# Shaping a nanobody interface against a bacterial ester cyclase

The target is a bacterial ester cyclase. Its site combines a largely hydrophobic helical patch with neighbouring strands rich in polar and charged side chains. The binder is a nanobody (VHH), with binding loops CDR1, CDR2 and CDR3.

Target sequence: MKPLYSAKILAANVGLYVNGDFAAVEDYFATDYVAHIAGDDLSLGHAGIRKVLSVYRRAFSDFQVDVEILVQSKDRVAWQRTLQGTQLGAFKGFPASQKQIVWRDMVTSRFQNDLIAEEWIVTDLAEQLLASRKR

Starting binder: EVQLVESGGGLVQPGGSLRLSCAASGFLFKYYNISWVRQAPGKGLEWVSYINYNGGTTNYADSVKGRFTISRDNSKNTLYLQMNSLRAEDTASYYCARTLGPGGRALVWGQGTLVTVSS

Here is the predicted structure of the unmutated complex.
């Protein structure tokens, strides 16, 4: 019986975003991991994941996440997450707003050898950062 | 199906105690932050207390500090609220809710359990 893929997705989100346990990336992700985000292919293995996570954690404090698993079919899981963090640092050209930002990611994850090997991610973070400047 | 089901409400005299429970099902409870929220008759929602996914962080509204204790048992998928030194103003329907953080957005709600504090 294969392990439940949804449990691995949940553990990764809590461990990486809430706890900041970047050393545990190997427990969740394949060494050849690829992410597809809004026209960018973010290659790239465990080091690439740690780099992306460090960018988020430099910009946001008090990170919280809630995951909703939508459907699981063979080696694929469709899921979404609601994220919350206080923007205390600049993020991709958006100056620090000092505001709590809430955004959502829609994700499909493909598993290989019980690890997350590939993901397709749609995020509205830029829209929420823009909206926060109008308040 | 994701469910939160509260129990343990009832009628109690001022100064009394009650323990509320919230049974979770349909999701992996140990990965989620949970709050108690209450609604007094004719009033809006009031956040009461918060506990994070592993029980390491708890927070309380000023109106209940020192009297209420939130806890969870992840092996039983159950959230608790121990309410001591109850006052008439604690009369409300009490809901457990899956929330992002302290005072944060509620994403899933229970049906509520009524607590009445009256002589």
């Amino acid at each position: 019986m294969k392990p439940l893929y949804s449990a691995k997705i949940l553990a990764a989100n809590v461990g990486l975003y809430v706890n900041g346990d970047f050393a545990a990336v190997e427990d969740y992700f394949a060494t050849d991991y690829v992410a597809h985000i809004a026209g960018d292919d973010l290659s790239l293995g465990h080091a690439g994941i740690r780099k992306v996570l460090s960018v988020y954690r430099r910009a946001f404090s008090d990170f919280q996440v809630d995951v909703e698993i939508l459907v699981q079919s063979k080696d694929r899981v469709a899921w979404q997450r609601t994220l919350q963090g206080t923007q205390l640092g600049a993020f991709k050209g958006f100056p620090a707003s000092q505001k709590q930002i809430v955004w959502r990611d829609m994700v499909t994850s493909r598993f290989q050898n019980d690890l997350i090997a590939e993901e397709w991610i749609v995020t509205d973070l830029a829209e929420q950062l823009l909206a926060s400047r109008k308040r | 199906e994701v469910q939160l089901v509260e129990s343990g409400g009832g009628l109690v005299q001022p100064g009394g105690s009650l323990r509320l429970s919230c049974a979770a099902s349909g999701f992996l409870f140990k990965y989620y932050n949970i709050s108690w929220v209450r609604q007094a008759p004719g009033k809006g929602l009031e956040w009461v207390s918060y506990i994070n996914y592993n029980g390491g962080t708890t927070n309380y509204a000023d109106s209940v500090k020192g009297r209420f204790t939130i806890s969870r048992d992840n092996s039983k998928n159950t959230l608790y609220l121990q309410m001591n030194s109850l006052r008439a103003e604690d009369t409300a329907s009490y809901y457990c809710a899956r929330t992002l953080g302290p005072g944060g957005r509620a994403l899933v709600w229970g049906q509520g359990t009524l607590v009445t504090v009256s002589s």

Numbering runs sequentially along each chain and follows no antibody scheme. All structures and binding outcomes here come from computed models of the complex, and none is measured.

In the starting binder, our first lead, Leu28, Tyr31 and Tyr53 lie against the target's helical patch, and Tyr32 bridges it and the strands. Binder Leu100 spreads over the strands, while Arg98 forms a salt bridge with target Asp66.

## 1. Tyrosine 32 to glutamine and tyrosine 50 to glutamine

Incorporating glutamine in place of both tyrosines is predicted to reduce affinity sharply. Binder Tyr32 rests against target Leu10, Asp66 and Val67 and hydrogen-bonds to the Val67 backbone, whereas binder Tyr50 only grazes target Gln64. The variant cannot be placed reliably on the target. Losing the well-connected ring at 32 is the likelier cause, though the edits are not separated. The starting design remains the current lead.

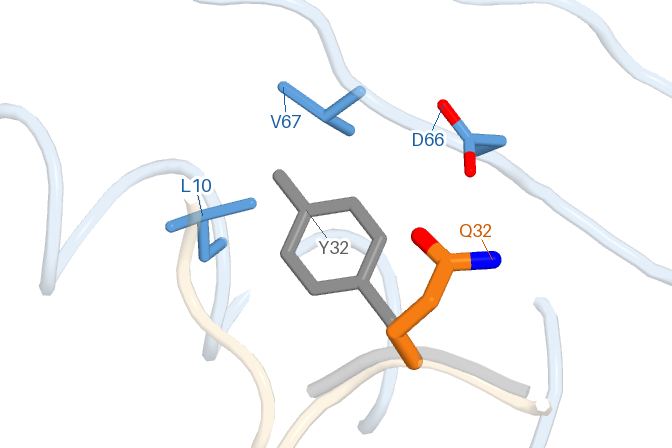
Tyrosine 32 to glutamine, overlaid on the earlier pose, with the old side chain gray, the new one orange, and target Leu10, Asp66 and Val67 blue. In every panel, a dashed line is a polar contact in that particular model; only those that persist from model to model count as bonds in the text.

## 2. Tyrosine 32 to arginine and tyrosine 53 to isoleucine

This mutant carries arginine at 32 and isoleucine at 53; predicted binding is greatly diminished. In the current lead, Tyr53 touches target Val14 and hydrogen-bonds to target Asn19. Isoleucine has no polar group to offer, and arginine would bring charge near hydrophobic target Leu10. Either could hurt, but no dependable model of the complex emerges to show which. Both edits are dropped.

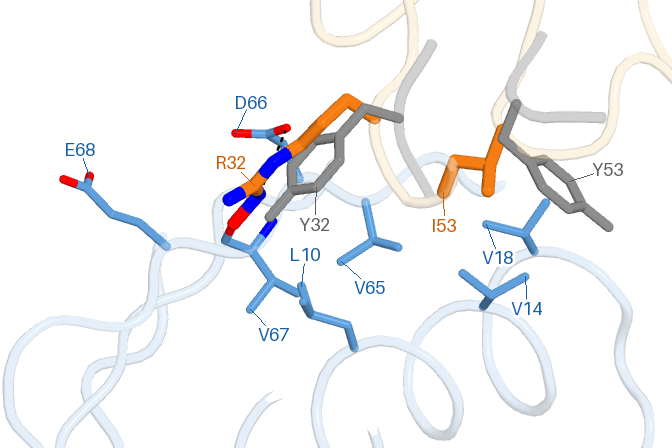
Tyrosine 32 to arginine and tyrosine 53 to isoleucine, with target residues including Leu10, Val14, Asp66 and Val67.

## 3. Asparagine 33 to serine and arginine 105 to asparagine

The consequence of serine at 33 and asparagine at 105 for complex formation is a large predicted loss. Binder Asn33 hydrogen-bonds to target Gln64, and binder Arg105 sits near another positive charge, target Arg104. Removing that repulsion might seem helpful, yet the variant has no well-defined position on the target. The old contacts do not readily explain so large a drop, and the current lead stays.

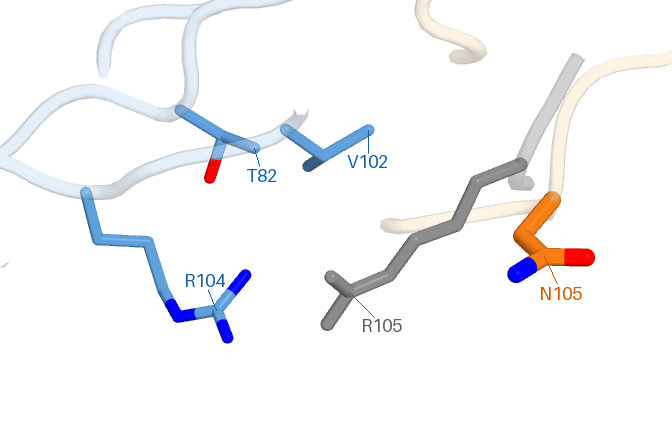
Arginine 105 to asparagine, with target Thr82, Val102 and Arg104.

## 4. Tyrosine 50 to histidine

When you put histidine into the binder at 50, predicted affinity roughly holds. The tyrosine only brushes target Gln64, and histidine makes no consistent contact. This CDR2 position appears peripheral enough to accept another ring at little cost. The edit is not kept.

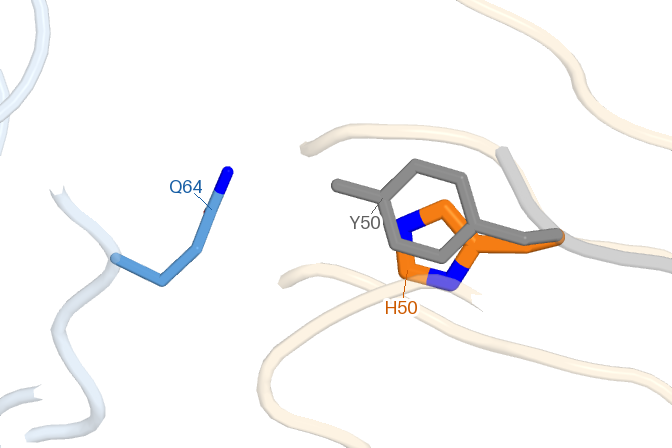
Tyrosine 50 to histidine, with target Gln64.

## 5. Leucine 28 to aspartate

In the leucine 28 to aspartate variant, modelled recognition of the target is poorer. Leucine lies against target Ala7 and Leu10, while aspartate retains only a glancing contact with Leu10. A short, charged side chain that prefers water is probably a poor cover for this nonpolar surface. Leucine stays.

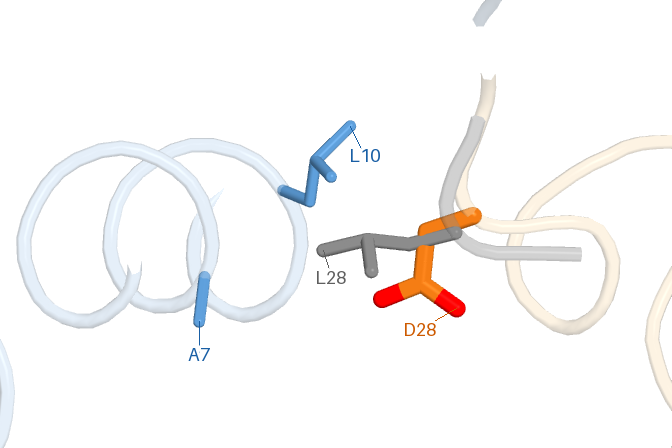
Leucine 28 to aspartate, with target Ala7 and Leu10.

## 6. Leucine 28 to tryptophan and glycine 101 to leucine

Incorporating tryptophan at 28 and leucine at 101 is expected to reduce affinity severely. Beforehand, binder Leu28 covers target Ala7 and Leu10, and binder Gly101 skims target Gln64 and Gln84. Afterwards, the placement is too uncertain to assign contacts. Tryptophan may be too bulky, or CDR3 may depend on the small size and backbone freedom of glycine. Neither edit is carried forward.

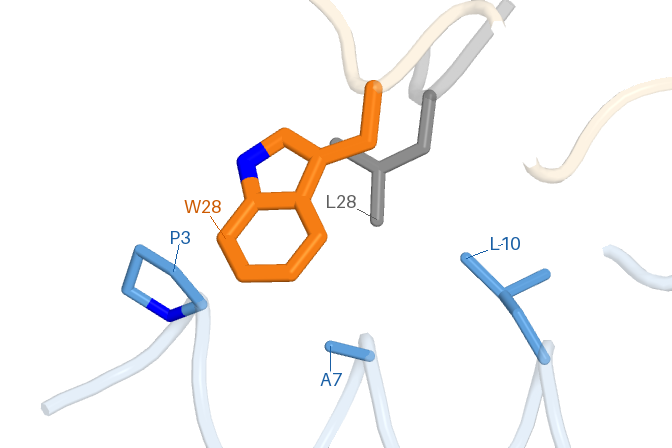
Leucine 28 to tryptophan, with target Pro3, Ala7 and Leu10.

## 7. Leucine 28 to valine and glycine 101 to lysine

This mutant has valine at 28 and lysine at 101; computed binding is much diminished. Again no reliable arrangement is found. Valine has less reach toward the target helix, and lysine adds a long, charged chain beside the strands. Both variants that replace binder Gly101 fare badly, but both also alter Leu28, so we cannot single out the glycine. The current lead is unchanged.

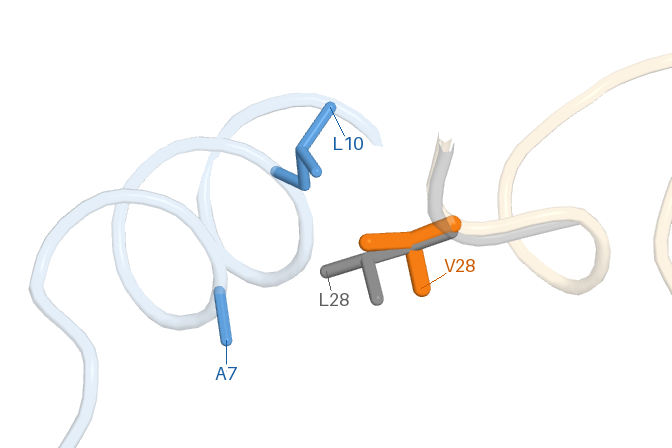
Leucine 28 to valine, overlaid on the earlier pose, with target Ala7 and Leu10.

## 8. Asparagine 33 to leucine and leucine 107 to phenylalanine

For complex formation, leucine at 33 and phenylalanine at 107 bring a predicted gain. Binder position 33 trades its hydrogen bond to target Gln64 for packing against the same residue. At 107, leucine reaches only target Asp66, whereas the phenyl ring also covers target Thr82. Even polar residues have carbon surfaces on which a hydrophobic side chain can rest.

Binder Tyr53 also changes partners. It gives up its hydrogen bond to target Asn19, packs against target Val18, and hydrogen-bonds to target Gln64 and the Val65 backbone. The gain may reflect either edit or this rearrangement. The variant becomes the current lead, carrying both edits forward.

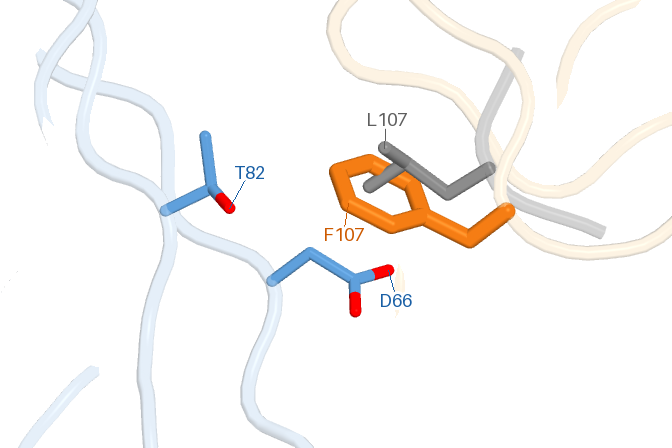
Leucine 107 to phenylalanine, with target Asp66 and Thr82.

## 9. Tyrosine 32 to tryptophan

When you put tryptophan at 32, predicted affinity falls steeply. Tyrosine fits against target Leu10 and Asp66 while bonding to the target's Val67 backbone, and the tryptophan variant finds no convincing fit. This single edit suggests that an aromatic ring is not enough: the wider indole probably cannot reproduce tyrosine's shape and hydrogen-bond geometry. Tyrosine stays.

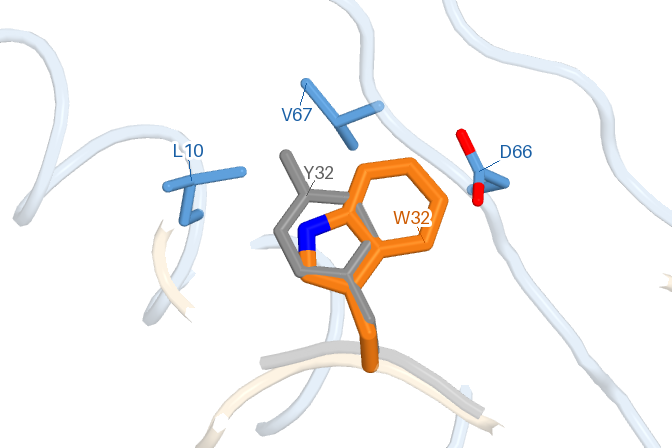
Tyrosine 32 to tryptophan, overlaid on the earlier pose, with target Leu10, Asp66 and Val67.

## 10. Tyrosine 50 to proline and arginine 98 to serine

In the variant with proline at 50 and serine at 98, predicted recognition is far poorer. Its contacts cannot be read with confidence, but serine cannot replace the salt bridge from binder Arg98 to target Asp66. Although binder Tyr50 hardly meets the target, proline there could distort the nanobody's own backbone. Both edits are discarded.

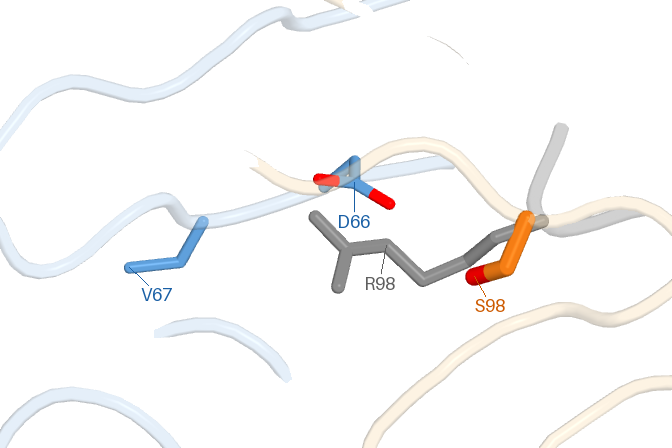
Arginine 98 to serine, overlaid on the earlier pose, with target Asp66 and Val67.

## 11. Alanine 106 to isoleucine

Incorporating isoleucine at 106 is predicted to boost affinity. Neither the old nor the new side chain touches the target consistently. What changes is its neighbour, binder Arg105, which gains a salt bridge to target Glu68 while remaining near target Arg104. The branched isoleucine may favor a CDR3 shape that presents the arginine to the glutamate. This variant, which retains Leu33 and Phe107, becomes the current lead.

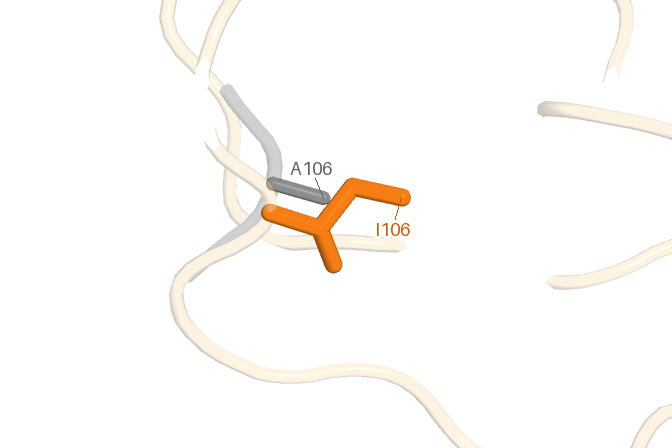
Alanine 106 to isoleucine, with no target residue near enough to be drawn.

## 12. Leucine 28 to proline and phenylalanine 107 to isoleucine

This mutant carries proline at 28 and isoleucine at 107; modelled binding is strongly diminished. Proline keeps contact with target Leu10 but loses Ala7, and isoleucine keeps target Asp66 but loses Thr82. The salt bridge between binder Arg105 and target Glu68 also disappears. Thinner contact on both helix and strands plausibly explains the drop, and the current lead stands.

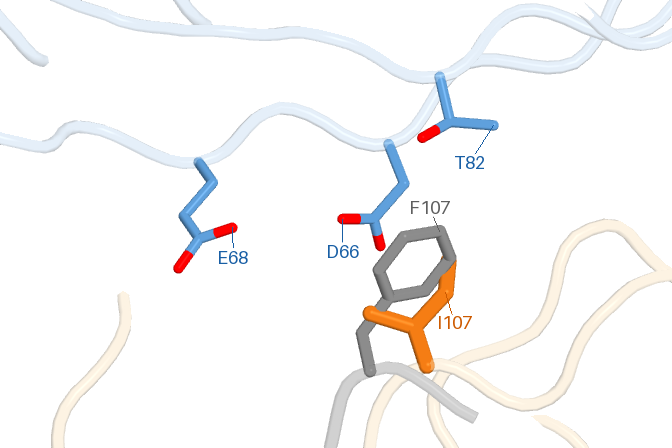
Phenylalanine 107 to isoleucine, with target Asp66, Glu68 and Thr82.

## 13. Tyrosine 53 to valine and arginine 105 to tryptophan

The consequence of valine at 53 and tryptophan at 105 is a predicted loss in complex formation. Valine still touches target Val14, but lacks tyrosine's contact with target Val18 and its hydrogen bonds to target Gln64 and Val65. Tryptophan forfeits the salt bridge to target Glu68 and finds no lasting partner. These losses seem to outweigh any relief of repulsion from target Arg104. Neither edit is kept.

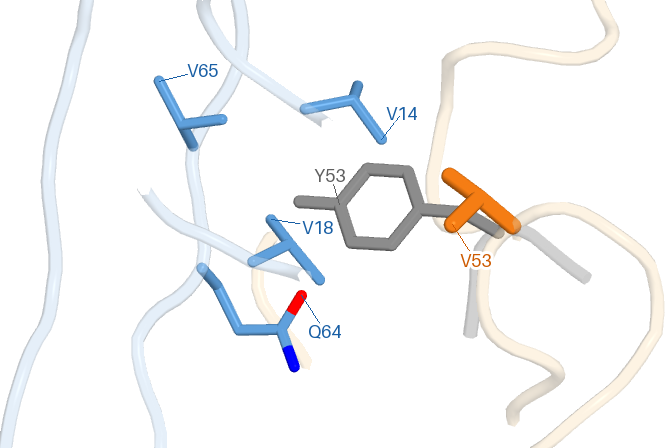
Tyrosine 53 to valine, with target Val14, Val18, Gln64 and Val65.

## 14. Tyrosine 53 to leucine and arginine 98 to leucine

When you put leucine at both 53 and 98, computed affinity falls sharply. No trustworthy binding geometry results. Leucine side chains can supply neither the hydrogen bonds of binder Tyr53 nor the charge that binder Arg98 pairs with target Asp66. The milder loss in step 13 hints that Arg98 matters greatly, though the comparison does not isolate it. The current lead stays.

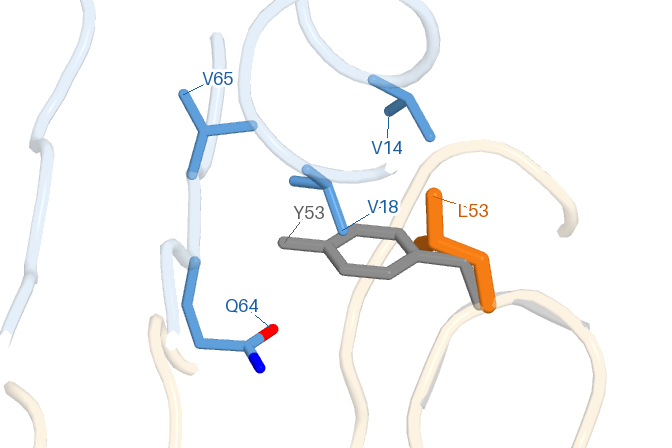
Tyrosine 53 to leucine, overlaid on the earlier pose, with target Val14, Val18, Gln64 and Val65.

## 15. Tyrosine 31 to valine and phenylalanine 107 to glutamate

In the variant with valine at 31 and glutamate at 107, recognition is expected to be much poorer. Binder Tyr31 spans target Leu10, Ala11 and Val14, a stretch probably too broad for valine. Glutamate would replace the ring over target Asp66 with a like charge. With the variant's placement unresolved, both explanations remain inferences. The edits are dropped.

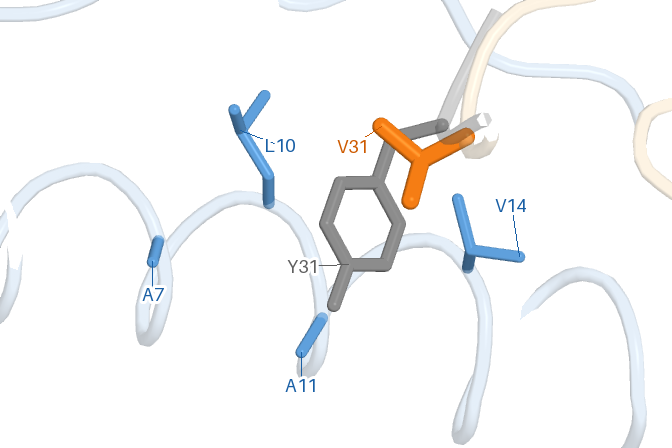
Tyrosine 31 to valine, overlaid on the earlier pose, with target Ala7, Leu10, Ala11 and Val14.

## 16. Tyrosine 53 to aspartate and arginine 98 to glutamine

Incorporating aspartate at 53 and glutamine at 98 is predicted to reduce affinity greatly. The modelled complex is again unreliable. Aspartate would set a charge beside target Val14 and Val18, and neutral glutamine cannot form a salt bridge with target Asp66. Either mismatch could contribute, and neither edit is retained.

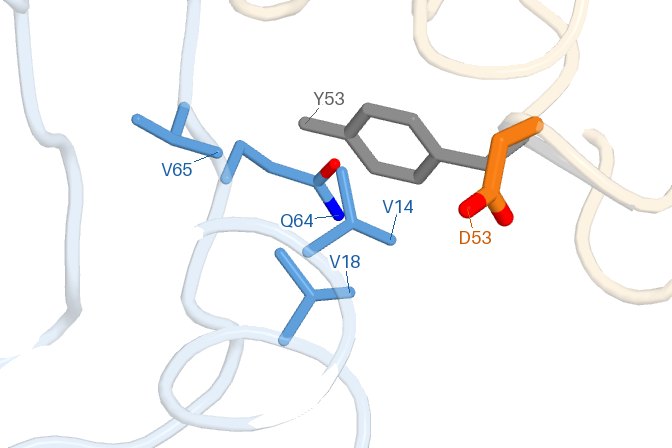
Tyrosine 53 to aspartate, overlaid on the earlier pose, with target Val14, Val18, Gln64 and Val65.

## 17. Tyrosine 32 to valine

This mutant has valine at 32; predicted binding is severely diminished. Valine loses the contact with target Leu10 and the hydrogen bond to the target's Val67 backbone, and scarcely reaches target Asp66. Binder Arg98 picks up a hydrogen bond to that backbone, apparently without compensating. Together with step 9, this suggests that tyrosine's length, shape and hydroxyl suit the spot closely. The edit is not kept.

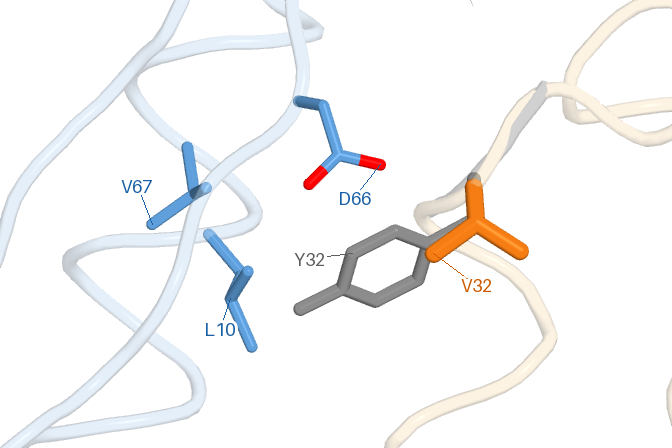
Tyrosine 32 to valine, with target Leu10, Asp66 and Val67.

## What this target wants from a binder

The best design is the lead from step 11, combining asparagine 33 to leucine, alanine 106 to isoleucine and leucine 107 to phenylalanine. Its predicted binding is far better than that of the starting design, with moderate confidence in the modelled interface.

Final binder: EVQLVESGGGLVQPGGSLRLSCAASGFLFKYYLISWVRQAPGKGLEWVSYINYNGGTTNYADSVKGRFTISRDNSKNTLYLQMNSLRAEDTASYYCARTLGPGGRIFVWGQGTLVTVSS

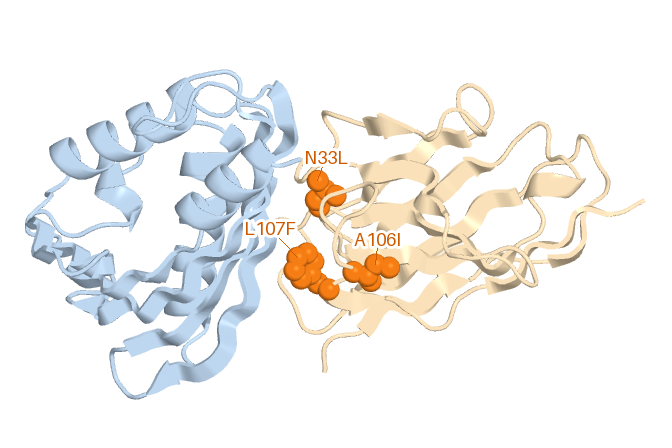
The whole final complex, with the target pale blue, the binder pale orange, and side chains that differ from the start as orange spheres.

On the helical patch, the predictions favor nonpolar cover: binder Leu28 over target Ala7 and Leu10, and binder Tyr31 across target Leu10, Ala11 and Val14. Between the patch and the strands, they favor tyrosines at 32 and 53, which combine packing with hydrogen bonds to the target backbone. The evidence is firmest for Tyr32, where larger and smaller replacements each fare badly alone.

On the strands, the favored binder pairs Arg98 with target Asp66 and Arg105 with target Glu68, the latter apparently helped by isoleucine at 106. Hydrophobic side chains complete the surface, with binder Leu33 on target Gln64 and binder Phe107 on target Asp66 and Thr82. Binder Leu100 also makes broad contact here, although no step tests it.

The predictions argue against replacing binder Tyr32 or placing an acidic residue at 28. More tentatively, because the evidence comes from paired edits, they discourage removing the positive charge at 98, giving up the rings at 31, 53 or 107, and replacing Gly101 with a large side chain.